# Substitutions in a nanobody against a Burkholderiaceae NUDIX hydrolase

The target is a NUDIX hydrolase from Burkholderiaceae.

Target sequence: MRERATVLLVRRQSVLLVRERGGPWLLPGTTVEYDELTIVAAIRALHEDTGVAASAVAFLFEQVSAHHLHHVFRIAIPDDVHPRPSAGGRLHELLWVDASQLAQVSATPGTRAILHRAMGGVHESSRSSWNHDAAGPGAAAGIGRRWR

Starting nanobody, numbered sequentially along the chain: QVQLQESGGGLVQPGGSLRLSCAASGFTISTAIMGWFRQAPGKEREFVAASSWGGGSTNYADSVKGRFTISTDNAKNTVYLQMNSLNSGDTAVYYCAAIRSIGGSGLTETYYVYWGQGTQVTVSS

A model of the two together, with the target as the first chain:
């Protein structure tokens, strides 16, 4: 099973989604390289997809999809930094989506599952929009433990 | 205050060598993942090398394996990047990074990423 570092970037109750032209929306992410720590892969994924350097990172949980094990991280960036499609990448579009709008977005099944879990299954009101402290099985595996 | 100060950049000929240093203050490098990233003009910042918990585990980008070595001097609280067999593709600003926890909530520990100011490496004949 291939491993992916998958990034949940949340700012002001919106989540960042990315896509190739004509494709479905998905969370930013990249394949975890051999011998790479998953947290390093998450930071790299943000750089490669959006050109933005991370400032804070939290591991949330692991999520299995059809062909991937997702290592899901919440990544924060400075308020004055604005993600953009990276030059030369395959991603053409970025979208900030409010939690109340997520049901209307054509997202990949894996992204939809991750967002549902991170939001606690509630997306209509701001009081339960995002569970920043949510942890699934394996969330106690801090940065010092191998995630492979 | 966490501070990272890179040094050792400069102009070097192809095939040459250079050693970058990153002096850390405000924390002990053995409690963090220390890394090097680089950014060439017009390109995204890319991972180069990382060393965790004072040298316990290291990894490298494929493009630098066998040519670059990350190391630490815990007594000096300093991380190094030895760069050998340099080529024009290594021209970039090199950034030191520290990934560390300063404590968190009870469920999920937050790691902060601190960046240095960068040091320029230019490989040209």

Nothing here is measured: all structures and binding effects are computed predictions.

## N to L at 59, S to A at 105

The first mutant, N to L at position 59 in CDR2 with S to A at position 105 in CDR3, gives a predicted loss. Binder N59 lies against target D35, while S105 has no lasting contact. The mutant cannot be placed reliably. Leucine may suit the acidic loop poorly, but neither substitution is isolated.

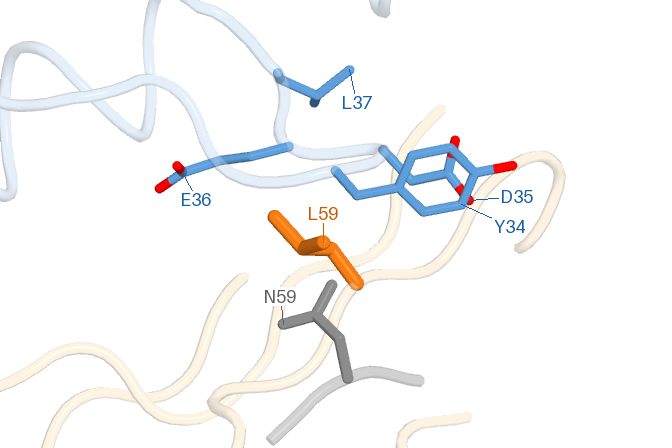
N to L at position 59 near target D35, E36 and L37, with the old side chain gray, the new one orange and target residues blue. Only one of the repeated predictions is pictured each time, with dashes for its possible hydrogen bonds; the description keeps to bonds found in a majority of the models.

## V to L at 113

V to L at position 113 in CDR3 also brings a predicted loss. The valine contacts target I43, A54 and S55, and its backbone hydrogen-bonds to that of S55. With leucine, the binding geometry becomes uncertain. A compact, β-branched side chain probably fits this backbone pairing better.

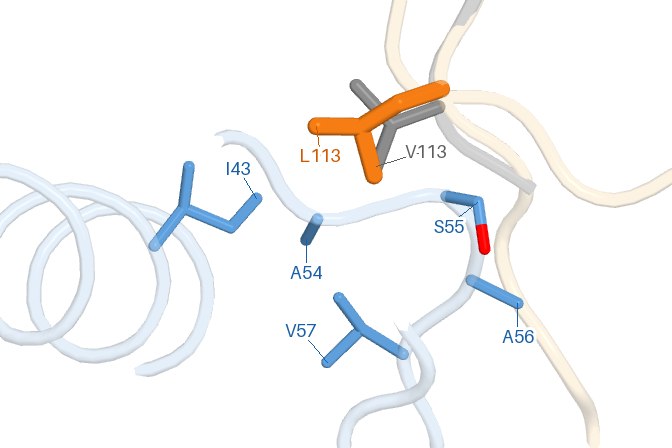
V to L at position 113, with target I43 and A54 to V57.

## Y to H at 112

Y to H at position 112 in CDR3 leaves predicted binding essentially unchanged. Both rings rest against target A56, suggesting that the tyrosine hydroxyl adds little. The starting design remains the best so far.

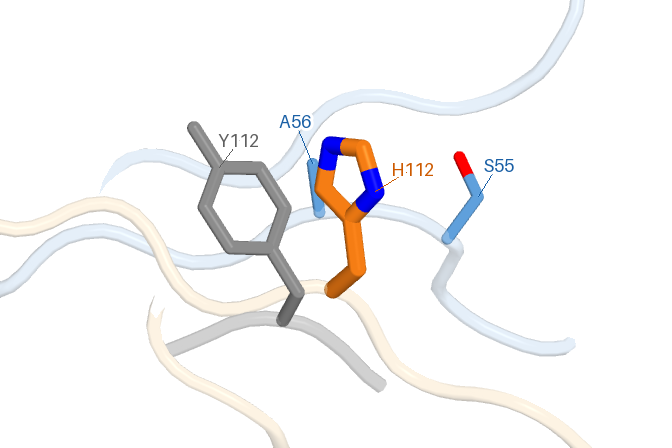
Y to H at position 112, with target S55 and A56.

## W to T at 53

A predicted gain follows from W to T at position 53 in CDR2. The tryptophan has no consistent contact, and the threonine only grazes target W147. Such a faint contact hardly explains the result, although removing bulk may let neighbouring residues settle. This mutant becomes the best design so far.

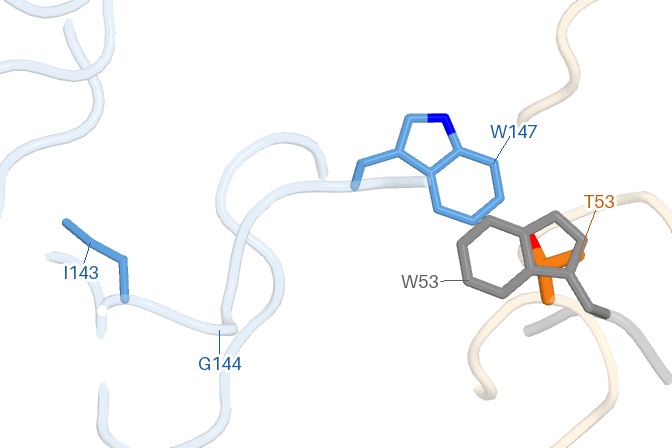
W to T at position 53, with target I143, G144 and W147.

## N to T at 59, Y to I at 111

Combining N to T at position 59 with Y to I at position 111 in CDR3 produces a predicted loss. Binder N59 contacts target D35 and E36; threonine keeps E36 and hydrogen-bonds to the D35 backbone. Isoleucine retains the tyrosine's contacts with target I39 and W147 and its backbone bond to V57, against which it now also rests. These contacts do not explain the loss.

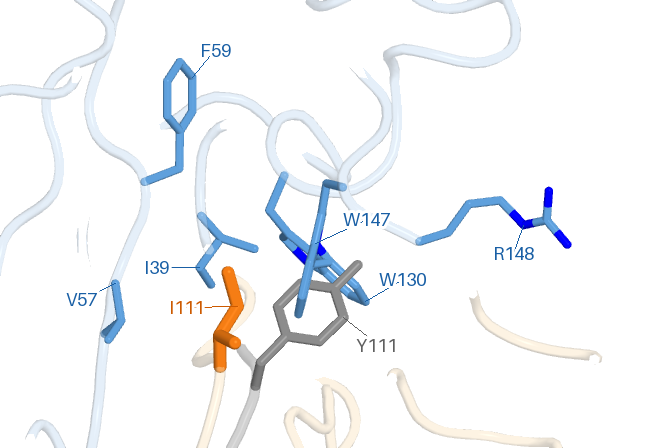
Y to I at position 111, with target I39, V57, F59, W130, W147 and R148.

## I to T at 33, T to S at 53

I to T at position 33 in CDR1, together with T to S at position 53, causes a large predicted loss. Binder I33 sits against target L37 and W147, while T53 only brushes W147. No dependable arrangement emerges for the mutant. Both substitutions remove nonpolar surface, and this pair alone cannot show which matters.

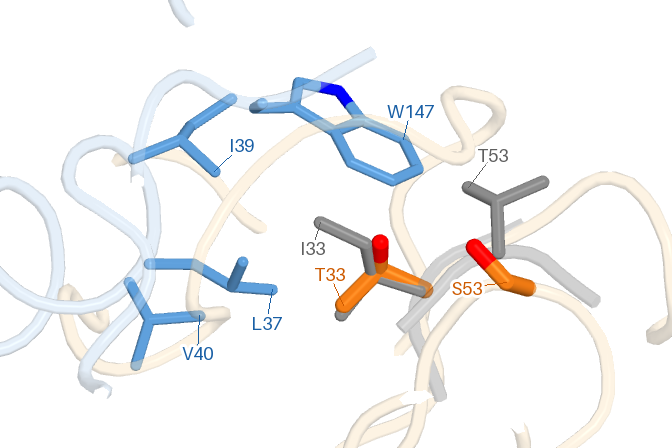
I to T at position 33 and T to S at position 53, laid onto the earlier design's pose, with target L37, I39, V40 and W147.

## I to V at 33, T to Y at 53

The mutant with I to V at position 33 and T to Y at position 53 shows a predicted loss. Valine keeps target L37 but loses W147, tyrosine forms no stable contact, and the binder shifts. Either the shorter side chain at 33 or renewed bulk at 53 could be responsible.

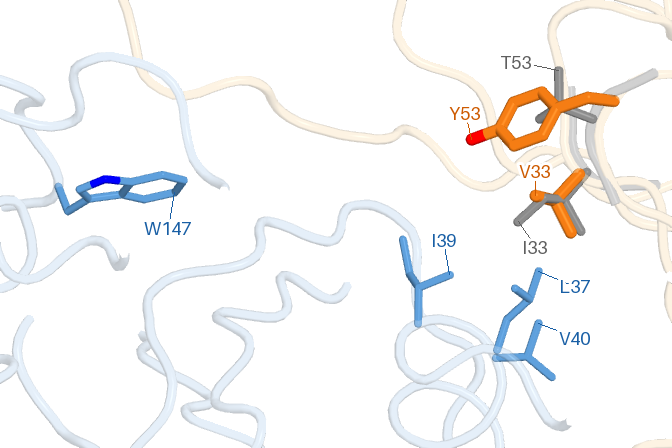
I to V at position 33 and T to Y at position 53, with target L37, I39, V40 and W147.

## L to I at 107, V to R at 113

A large predicted loss accompanies L to I at position 107 and V to R at position 113, both in CDR3. Binder L107 merely skims target A135, whereas V113 pairs with S55 and lies against I43 and A54. The mutant's placement is uncertain. A long, charged arginine at this snug site is the likelier cause, though it is not tested alone.

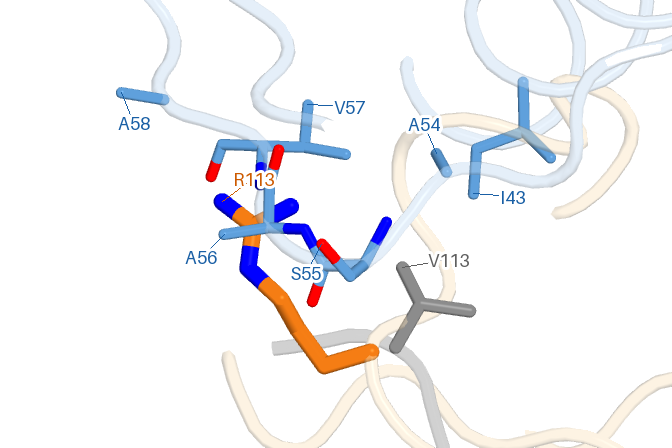
V to R at position 113, laid onto the earlier design's pose, with target I43 and A54 to A58.

## I to T at 33

On its own, I to T at position 33 gives a large predicted loss. Isoleucine contacts target L37 and W147, but with threonine no reliable complex is modelled. This substitution is therefore damaging without S53, probably because it presents a smaller, polar side chain to a hydrophobic patch.

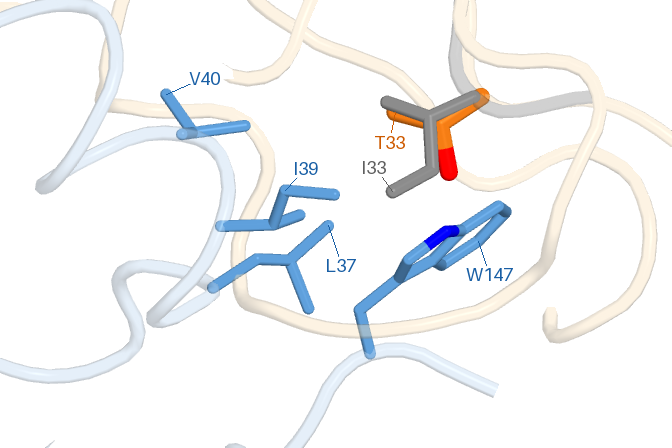
I to T at position 33, laid onto the earlier design's pose, with target L37, I39, V40 and W147.

## T to K at 108, Y to V at 111

T to K at position 108 in CDR3, with Y to V at position 111, results in a large predicted loss. Lysine gives up the threonine's contact with target H132. Valine keeps the backbone bond to target V57 and touches that residue, but no longer reaches I39 or W147. Reduced packing at either position may contribute.

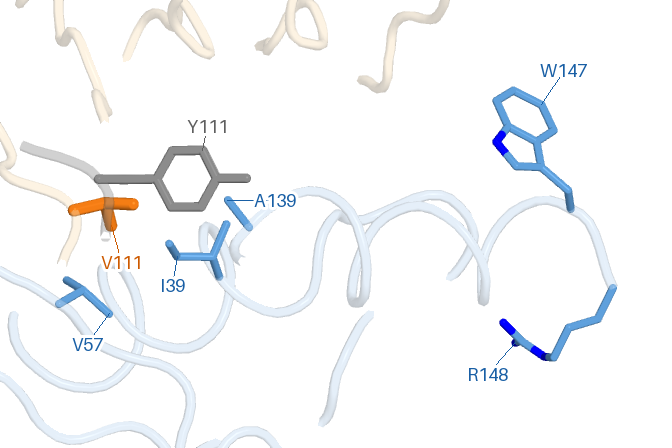
Y to V at position 111, with target I39, V57, A139, W147 and R148.

## E to S at 109

E to S at position 109 in CDR3 is neutral for predicted binding. A salt bridge to target R148 gives way to a backbone hydrogen bond with target F59, and the two may offset each other. E109 is retained.

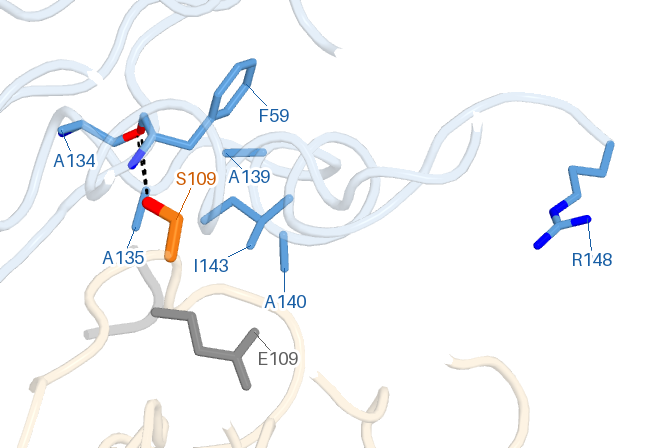
E to S at position 109, with target F59, A134, A135, A139, A140, I143 and R148.

## S to R at 57, T to Y at 110

Pairing S to R at position 57 in CDR2 with T to Y at position 110 in CDR3 yields a predicted gain. Arginine lightly touches target D35, where serine had no regular partner. Tyrosine rests on target A58, whereas threonine only grazed it and V57. The binder shifts, and its V113 loses target A54. Charge complementarity and broader packing could each help, and both substitutions enter the best design so far.

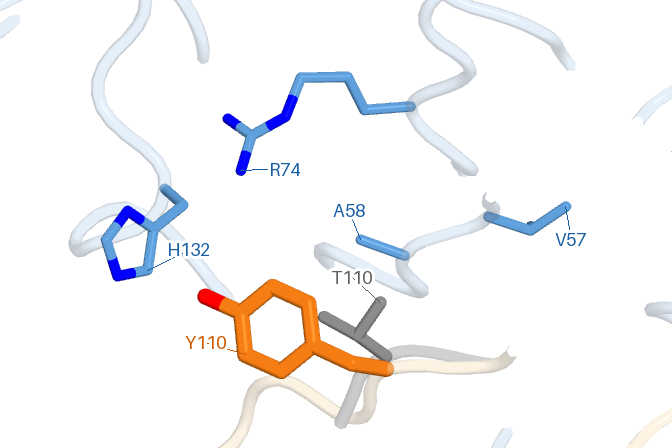
T to Y at position 110, with target V57, A58, R74 and H132.

## T to R at 53, R to I at 57

With T to R at position 53 and R to I at position 57, the predicted loss is large. Binder T53 by now has no persistent contact, and R57 just reaches target D35. The mutant has no well-defined placement. Added bulk at 53 or lost positive charge near D35 could account for this.

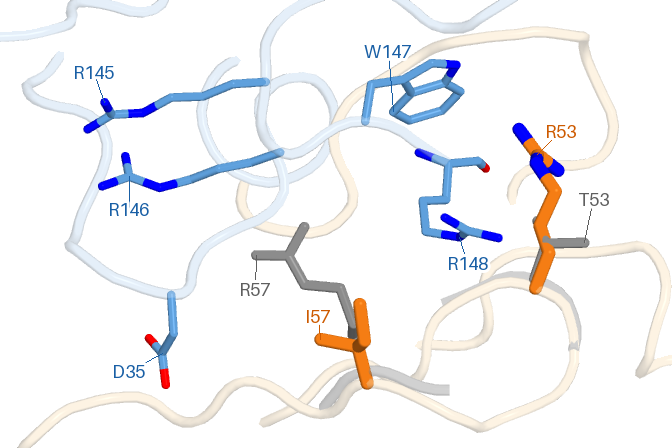
T to R at position 53 and R to I at position 57, laid onto the earlier design's pose, with target D35 and R145 to R148.

## I to Y at 33

I to Y at position 33 leads to a large predicted loss. Both side chains contact target L37, so the contacts offer no explanation. Taken with the threonine and valine mutants, the result suggests a site sensitive to size and shape as well as polarity.

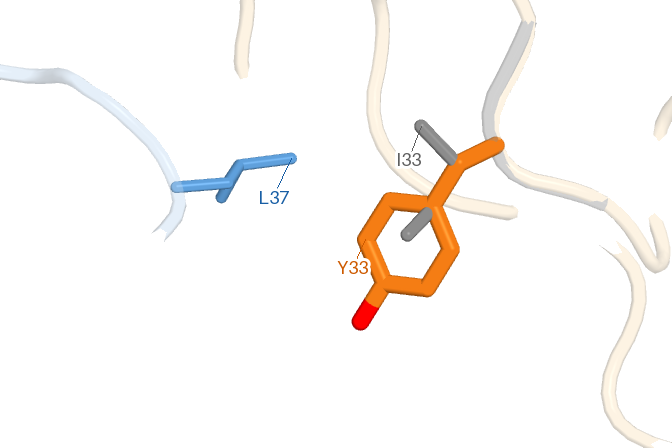
I to Y at position 33, with the old binder laid onto the new pose beside target L37.

## I to L at 102, G to Q at 104

I to L at position 102 and G to Q at position 104, both in CDR3, deliver a predicted gain. Leucine meets target W147, where isoleucine had no firm contact, while neither glycine nor glutamine engages the target consistently. Binder Y112 gains target S55, and binder V113 loses target I43. The new hydrophobic contact is a plausible cause, but is not isolated. Both substitutions are kept.

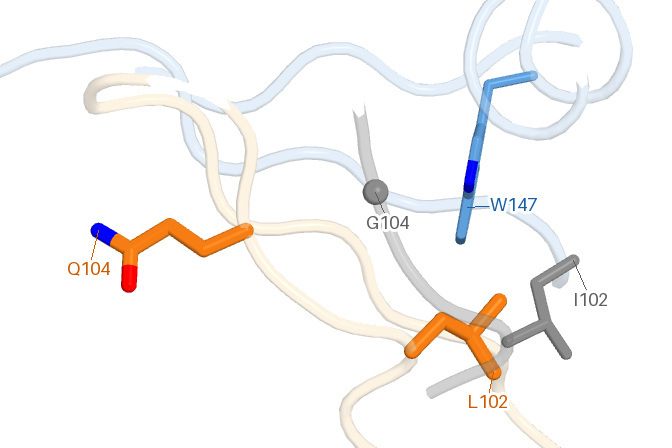
I to L at position 102 and G to Q at position 104, with target W147.

## The final design and the target's preferences

This last mutant is the best overall, with a confidently modelled interface and a large predicted gain over the start. It carries T53, R57, L102, Q104 and Y110.

Final sequence: QVQLQESGGGLVQPGGSLRLSCAASGFTISTAIMGWFRQAPGKEREFVAASSTGGGRTNYADSVKGRFTISTDNAKNTVYLQMNSLNSGDTAVYYCAAIRSLGQSGLTEYYYVYWGQGTQVTVSS

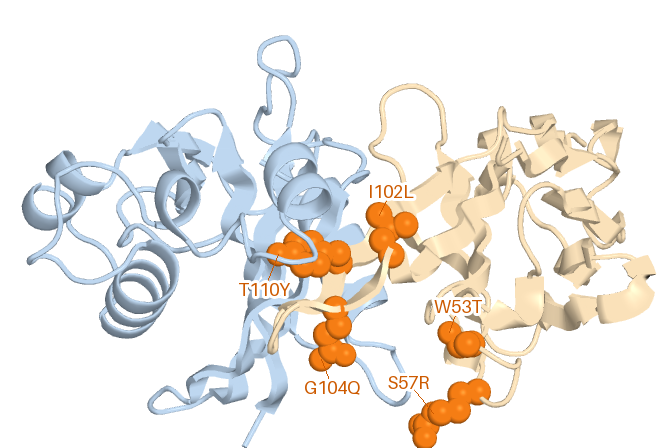
The final complex, with the target pale blue, the binder pale orange and side chains that differ from the start as orange spheres.

The predictions favor a CDR3 that runs along the target's strand edge, with binder E109, Y111 and V113 making backbone bonds to target F59, V57 and S55. They support compact valine at 113 and tyrosine at 111, which reaches target I39, while 112 tolerates histidine and 109 serine. Binder F37, R45, F47, I99 and W115, none of them varied, cover the target helix from I39 to H47.

Around this core, the predictions favor isoleucine at binder position 33 against target L37, and threonine over tryptophan at 53. Binder N59 lies beside target D35 and E36, and R57 forms a salt bridge with D35 in the final model. Binder L102 and Y110 offer nonpolar surface to target W147. These two and R57 each arrive with a second substitution, so their individual worth is uncertain.

The clearest things to avoid are threonine or tyrosine at 33 and leucine at 113. Replacing N59, shrinking Y111 and putting arginine at 53 or 113 also look unfavorable, though only in double mutants.